The target is a bacterial restriction endonuclease subunit S, possibly just one domain of it. The surface the binder covers is mostly loops, mixing exposed hydrophobic side chains, accessible backbone and arginines.

Target: MDNSFANRAKIEALKAGATFNNNELCNLFQCSPQGGMRRSRRTNTLVLIRDYTGFNPYDDRWKEDVLLYTGMGLVGDQYFNTAQNKTLYFSGSSTIGIHLFERKNRVYTYVGKVVLAAKPYYGRQSDSMGKDRQVCIFPLRLKKNENDKGYIVEG

The starting design is a helical minibinder of 86 residues: MKEILAAALSAMEDILIEENPEHAEEVRKLMEDLKRKFEAGKLTDSERRSALKIFLFFMPDEYGDEFLEEAKKEAEELERKRRERA

A model of the two together, with the target as the first chain:
Amino acid sequence: MDNSFANRAKIEALKAGATFNNNELCNLFQCSPQGGMRRSRRTNTLVLIRDYTGFNPYDDRWKEDVLLYTGMGLVGDQYFNTAQNKTLYFSGSSTIGIHLFERKNRVYTYVGKVVLAAKPYYGRQSDSMGKDRQVCIFPLRLKKNENDKGYIVEG
Amino acid sequence: MKEILAAALSAMEDILIEENPEHAEEVRKLMEDLKRKFEAGKLTDSERRSALKIFLFFMPDEYGDEFLEEAKKEAEELERKRRERA
């Protein structure tokens, strides 16, 4: 039986501070159990993971109320037209819901729905092997209300 | 320790290919090199640290909490050594 209708209702009811283990998160969102950016077409969501444990290979940080979230790609240059980087880049013009979790020691804590705060841009960071490379930087902020689409990148 | 690093390298290729679809050939070449160095006992501290950090971030389901905690301790020790050399 397809549980996606019931799961969408549960996702919409999530409150900040709710906690999950990985299996619970993946069963709810119907997404991959791995990775920092997890798309589900069944629940029409993109789950973003920000890891606090110090082993996060991406250099994410909050600057006031904006999280500068590093795109997907552990080796070599990242591009806006690839995989979930594309999904997030064009998210303002789609119906996809973006959900941010912070992870510490296998506990995922729900932060809330997010949207693009500004136009994504390219930056420079070391890759997972220490080599300098191009990264995608996504400025994110909490979604203010149901009508808030965030920054819309024009196609 | 060698068991932990072997597990990290074993999982790492699939993780990197999934996370870097535009660089699959570069990933395969990197992994061939790292596995060769591992077999020869010649991985650098930097390579070991990188492999463990990727492994720990992705937290493969097939490994239990005790195994991952030991991997974490090793990664922290390698990070401490790197900082002391700075």

All structures here are predicted, and every binding verdict is computed from them, not measured. Each mutant is compared with the parent, the best design so far.

## Mutant 1: positions 19, 68 and 75

Q: Binder E19 hydrogen-bonds to target Y58 and rests on M72 and L74, while binder L68 and A75 meet target R106 and F55, respectively. With E to Q at position 19, L to V at 68 and A to L at 75, is predicted binding stronger or weaker?

A: Neither, so the parent stays. Q19 keeps the packing without the hydrogen bond, V68 only grazes R106, and L75 still meets F55. Individual effects could be cancelling out.

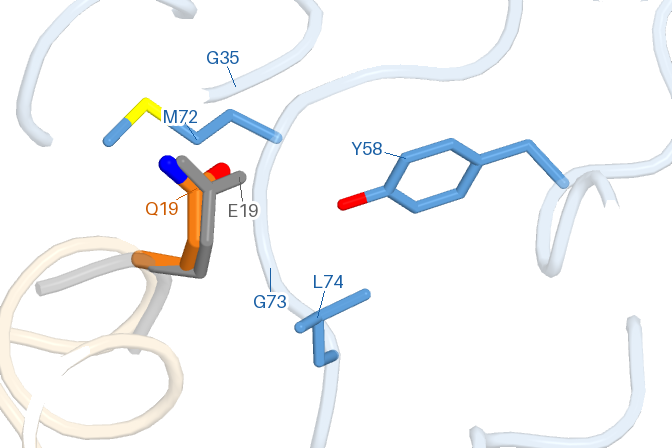
E to Q at position 19 near target Y58, M72 and L74, with the old side chain gray, the new one orange and the target blue. The close-ups each come from a single predicted structure, whose polar contacts are dashed; the text goes by what most predictions agree on, which may be fewer bonds.

## Mutant 2: positions 16, 30 and 64

Q: Binder L16 lies against target L74 and V75, L30 against M129, and G64 skims R106. True or false: L to K at position 16, L to M at 30 and G to I at 64 together weaken predicted binding.

A: True, drastically, and the mutant has no reliable placement. Putting a charge against hydrophobic residues is a plausible cause, but no swap is tested alone.

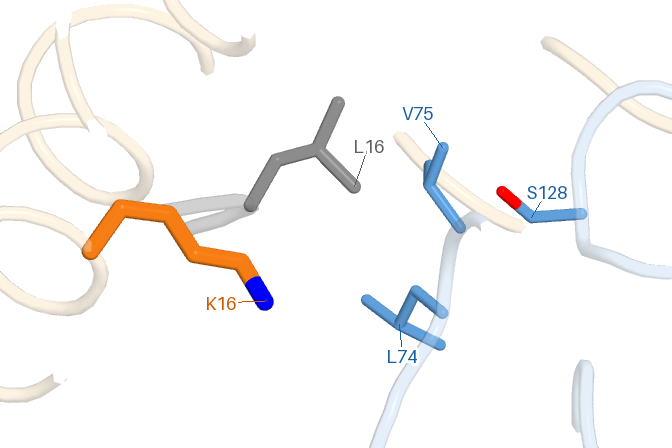
L to K at position 16, overlaid on the parent's pose, near target L74, V75 and S128.

## Mutant 3: position 19

Q: Binder E19 still bonds to target Y58 beside M72 and L74. Is predicted binding better after E to R at position 19, or not?

A: It's worse, and the docking becomes uncertain. Arginine's extra length or reversed charge may fit poorly here.

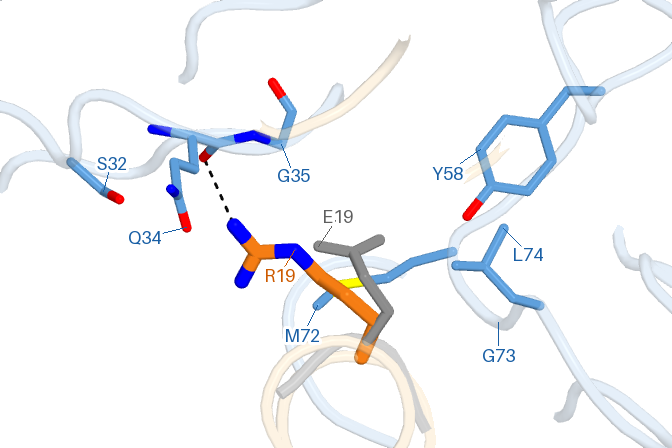
E to R at position 19 near target Y58, M72 and L74.

## Mutant 4: position 23

Q: Binder loop residue H23 touches target G76 and hydrogen-bonds to the D77 backbone. How does H to K at position 23 affect the modelled bound state?

A: It is stabilised, making this the new parent. K23 bonds to the backbone of both V75 and D77, perhaps because flexible lysine reaches carbonyl oxygens more easily. Elsewhere, binder D61 gains a hydrogen bond to target Y108, while some packing is lost.

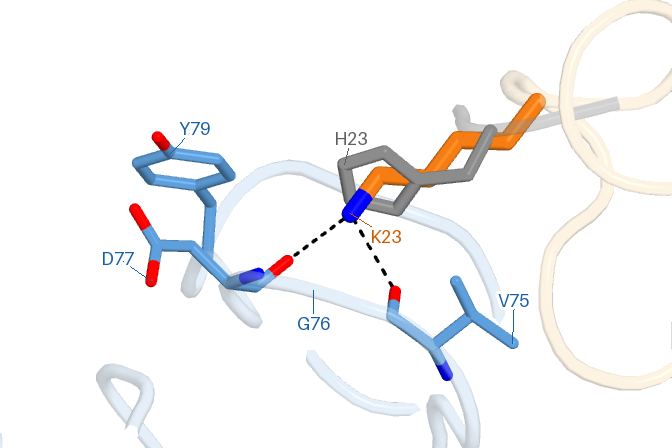
H to K at position 23 beside target V75, G76 and D77.

## Mutant 5: position 12

Q: Binder M12, in the first helix, just brushes target M129. What happens to predicted affinity with M to F at position 12?

A: It falls sharply, leaving no trustworthy pose. So faint a contact doesn't explain that, though a rigid ring might disturb the binder's own packing.

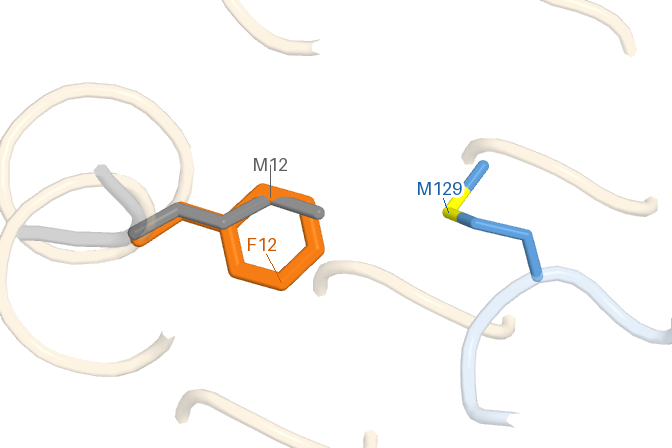
M to F at position 12 near target M129.

## Mutant 6: position 19

Q: In this parent, binder E19 contacts target Y58 and L74. Does E to L at position 19 give a stronger or weaker predicted binder?

A: Much weaker, with no dependable docking. The glutamine mutant gave up the Y58 bond without apparent harm, so leucine's branched, greasy bulk is the likelier problem.

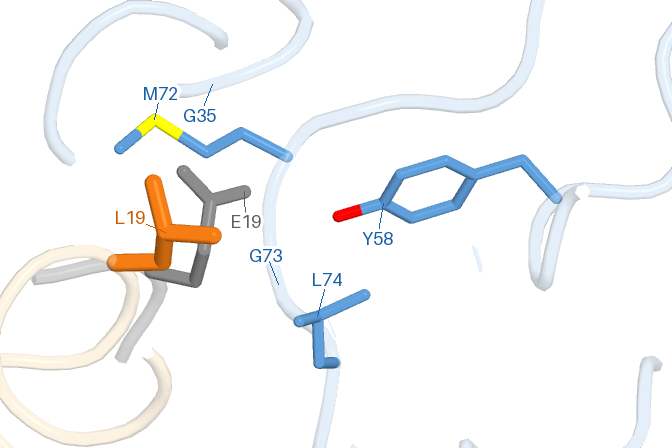
E to L at position 19 near target Y58, M72 and L74.

## Mutant 7: position 50

Q: Binder S50, in the third helix, hydrogen-bonds to the target's S128 backbone and touches M129. True or false: S to R at position 50 weakens predicted binding.

A: True. R50 still meets M129, but the backbone bond disappears, as does binder D61's bond to Y108. A short hydroxyl side chain probably suits this close approach better.

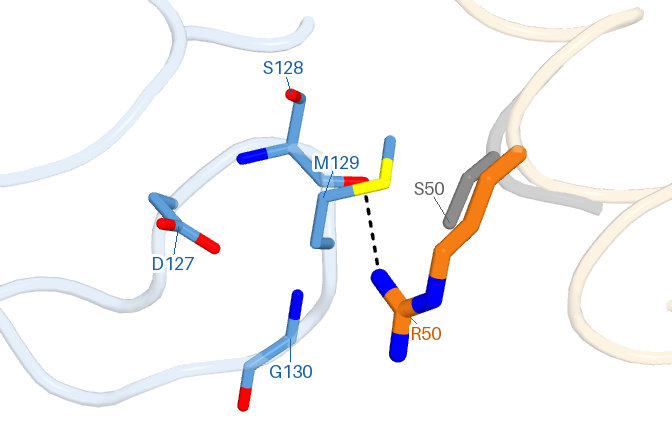
S to R at position 50 beside target S128 and M129.

## Mutant 8: position 56

Q: Binder L56, on the same helix, leans on target F55. Is predicted binding better after L to S at position 56, or not?

A: No, it's worse. S56 makes no lasting target contact, presumably being too small and polar to cover the aromatic ring.

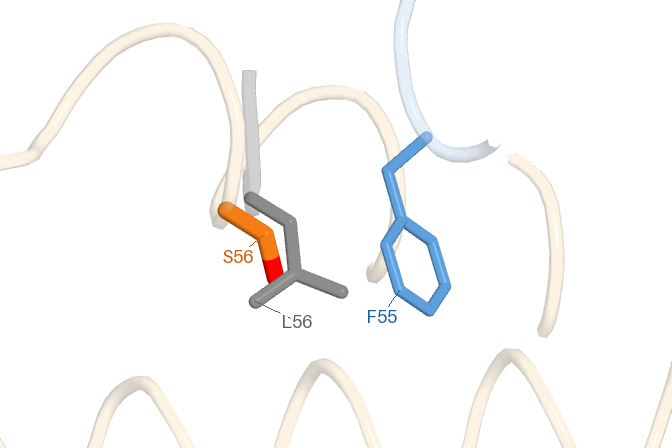
L to S at position 56 near target F55.

## Mutant 9: position 21

Q: Binder loop residue P21 grazes target A83. What does P to N at position 21 do to the modelled bound state?

A: It destabilises it. N21 has no persistent target contact, but there was little to lose. Proline's stiffness may help shape the loop carrying binder K23.

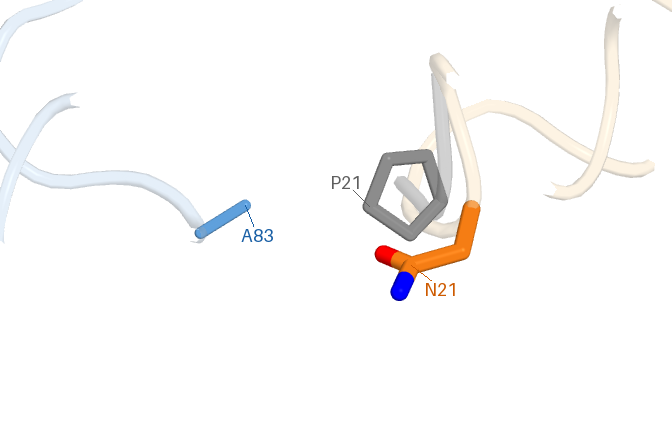
P to N at position 21 near target A83.

## Mutant 10: position 20

Q: Binder N20 nestles against target G73, L74 and V75, hydrogen-bonding to the backbone of the last two. What happens to predicted affinity with N to D at position 20?

A: It rises, and the swap is carried forward. Yet D20 loses those bonds and only skims G73, V75, D77 and T82. Binder E19 regains packing on target M72, but the contacts offer no convincing explanation.

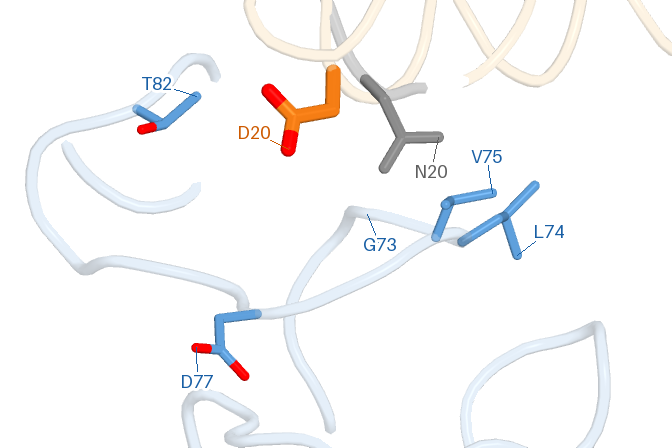
N to D at position 20 among target G73, L74, V75, D77 and T82.

## Mutant 11: position 54

Q: Binder I54, in the third helix, sits against target S128. Is the mutant with I to V at position 54 predicted to be stronger or weaker?

A: Weaker. V54 hardly reaches S128 or L74, suggesting that isoleucine's extra carbon fills useful space.

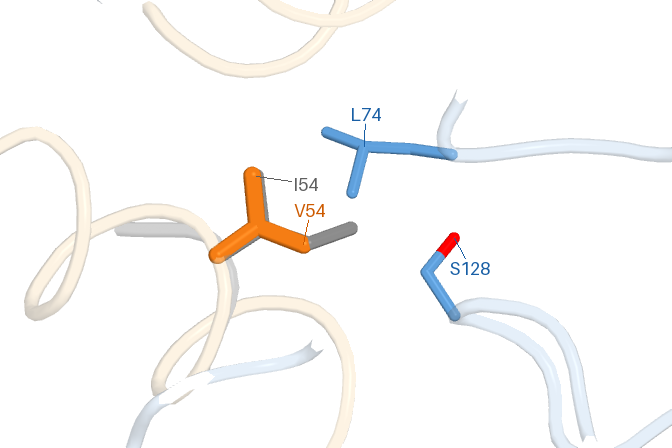
I to V at position 54 near target L74 and S128.

## Mutant 12: positions 57, 60 and 75

Q: Binder F57 touches target G36 and D51 and makes a backbone hydrogen bond with R103. Binder P60 meets target R106, and A75 meets F55. True or false: F to Y at position 57, P to L at 60 and A to F at 75 together weaken predicted binding.

A: False. It strengthens, and all three enter the parent. Y57 keeps D51 and the R103 bond, trading G36 for F55, N56 and P57. L60 spans R103, N105 and R106, forming a backbone hydrogen bond with R106, while F75 rests on F55. Binder D61 also gains a salt bridge to R103. Fuller coverage probably helps, but no single swap can take the credit.

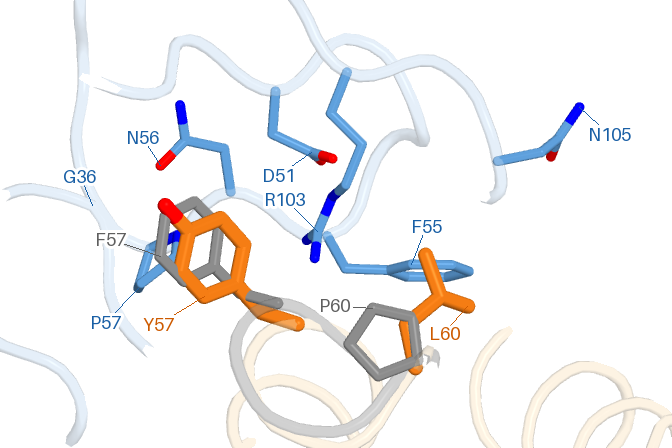
F to Y at position 57 and P to L at 60 near target D51, F55, R103 and N105.

## Mutant 13: position 68

Q: Binder L68, in the fourth helix, now only brushes target R106. Is predicted binding better after L to V at position 68, or not?

A: Not better, just about unchanged, so leucine stays. V68 is equally marginal, and a hydrogen bond gained between binder K72 and target N105 brings no clear benefit.

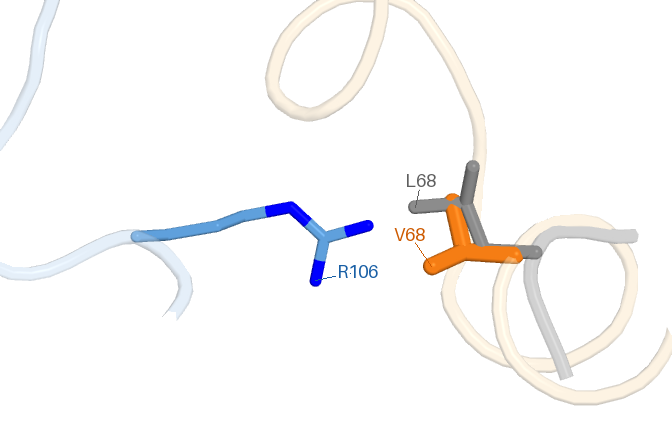
L to V at position 68 near target R106.

## Mutant 14: position 19

Q: Binder E19 again contacts target Y58, M72 and L74. How does E to A at position 19 affect the modelled bound state?

A: It is essentially unaltered, and the parent stands. A19 touches only L74, so the Y58 bond looks dispensable. The earlier losses with arginine and leucine probably reflect what those side chains add.

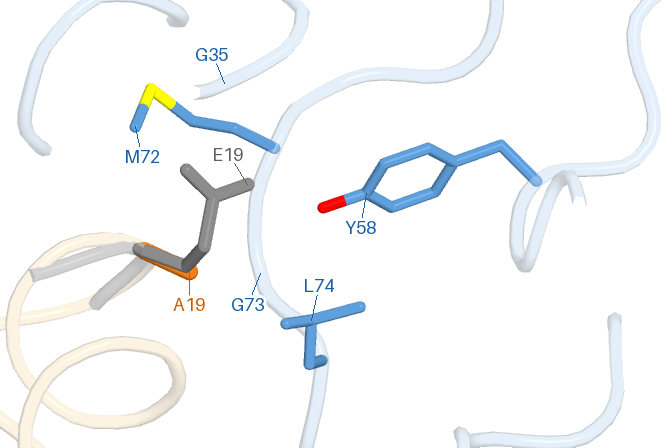
E to A at position 19 near target Y58, M72 and L74.

## Mutant 15: position 63

Q: Binder loop residue Y63 hydrogen-bonds through its backbone to target R106. What happens to predicted affinity with Y to M at position 63?

A: It rises, and the swap is kept. M63 preserves the bond, and binder D61 now packs against target Y108. A slimmer, more flexible side chain may let this stretch settle closer.

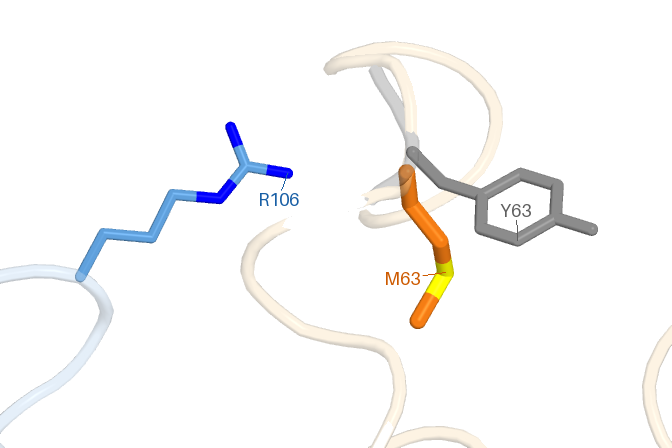
Y to M at position 63 beside target R106.

## What this target wants

Mutant 15 is the best design overall, with a confidently modelled interface and far better predicted binding than the start. Its changes are D20, K23, Y57, L60, M63 and F75.

Final design: MKEILAAALSAMEDILIEEDPEKAEEVRKLMEDLKRKFEAGKLTDSERRSALKIFLYFMLDEMGDEFLEEAKKEFEELERKRRERA

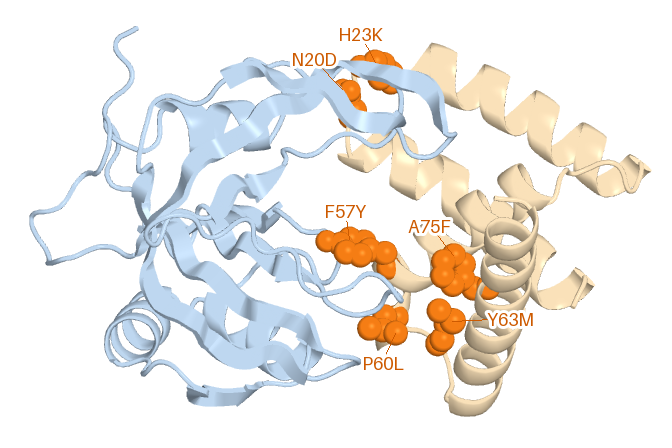
The final complex, with the target pale blue, the binder pale orange and side chains that differ from the start as orange spheres.

The predictions favor hydrophobic cover for the target's exposed loops: binder L16 and F58 at L74, L30 and L34 at M129, and I54 at S128. They also favor leucine over serine at 56, although its contact with target F55 is not evident in the final model. Binder Y57, L60 and F75 are supported as a set.

Among polar contacts, they favor K23 and small S50 bonding to target backbone, and the best design pairs acidic D61 and D65 with target R103 and R106. Aspartate is preferred at binder position 20, proline at 21 and methionine at 63.

Position 68 accepts valine and position 19 accepts alanine. The predictions argue against arginine or leucine at 19, phenylalanine at 12, arginine at 50, shrinking 54 or 56, and the combination of K16, M30 and I64.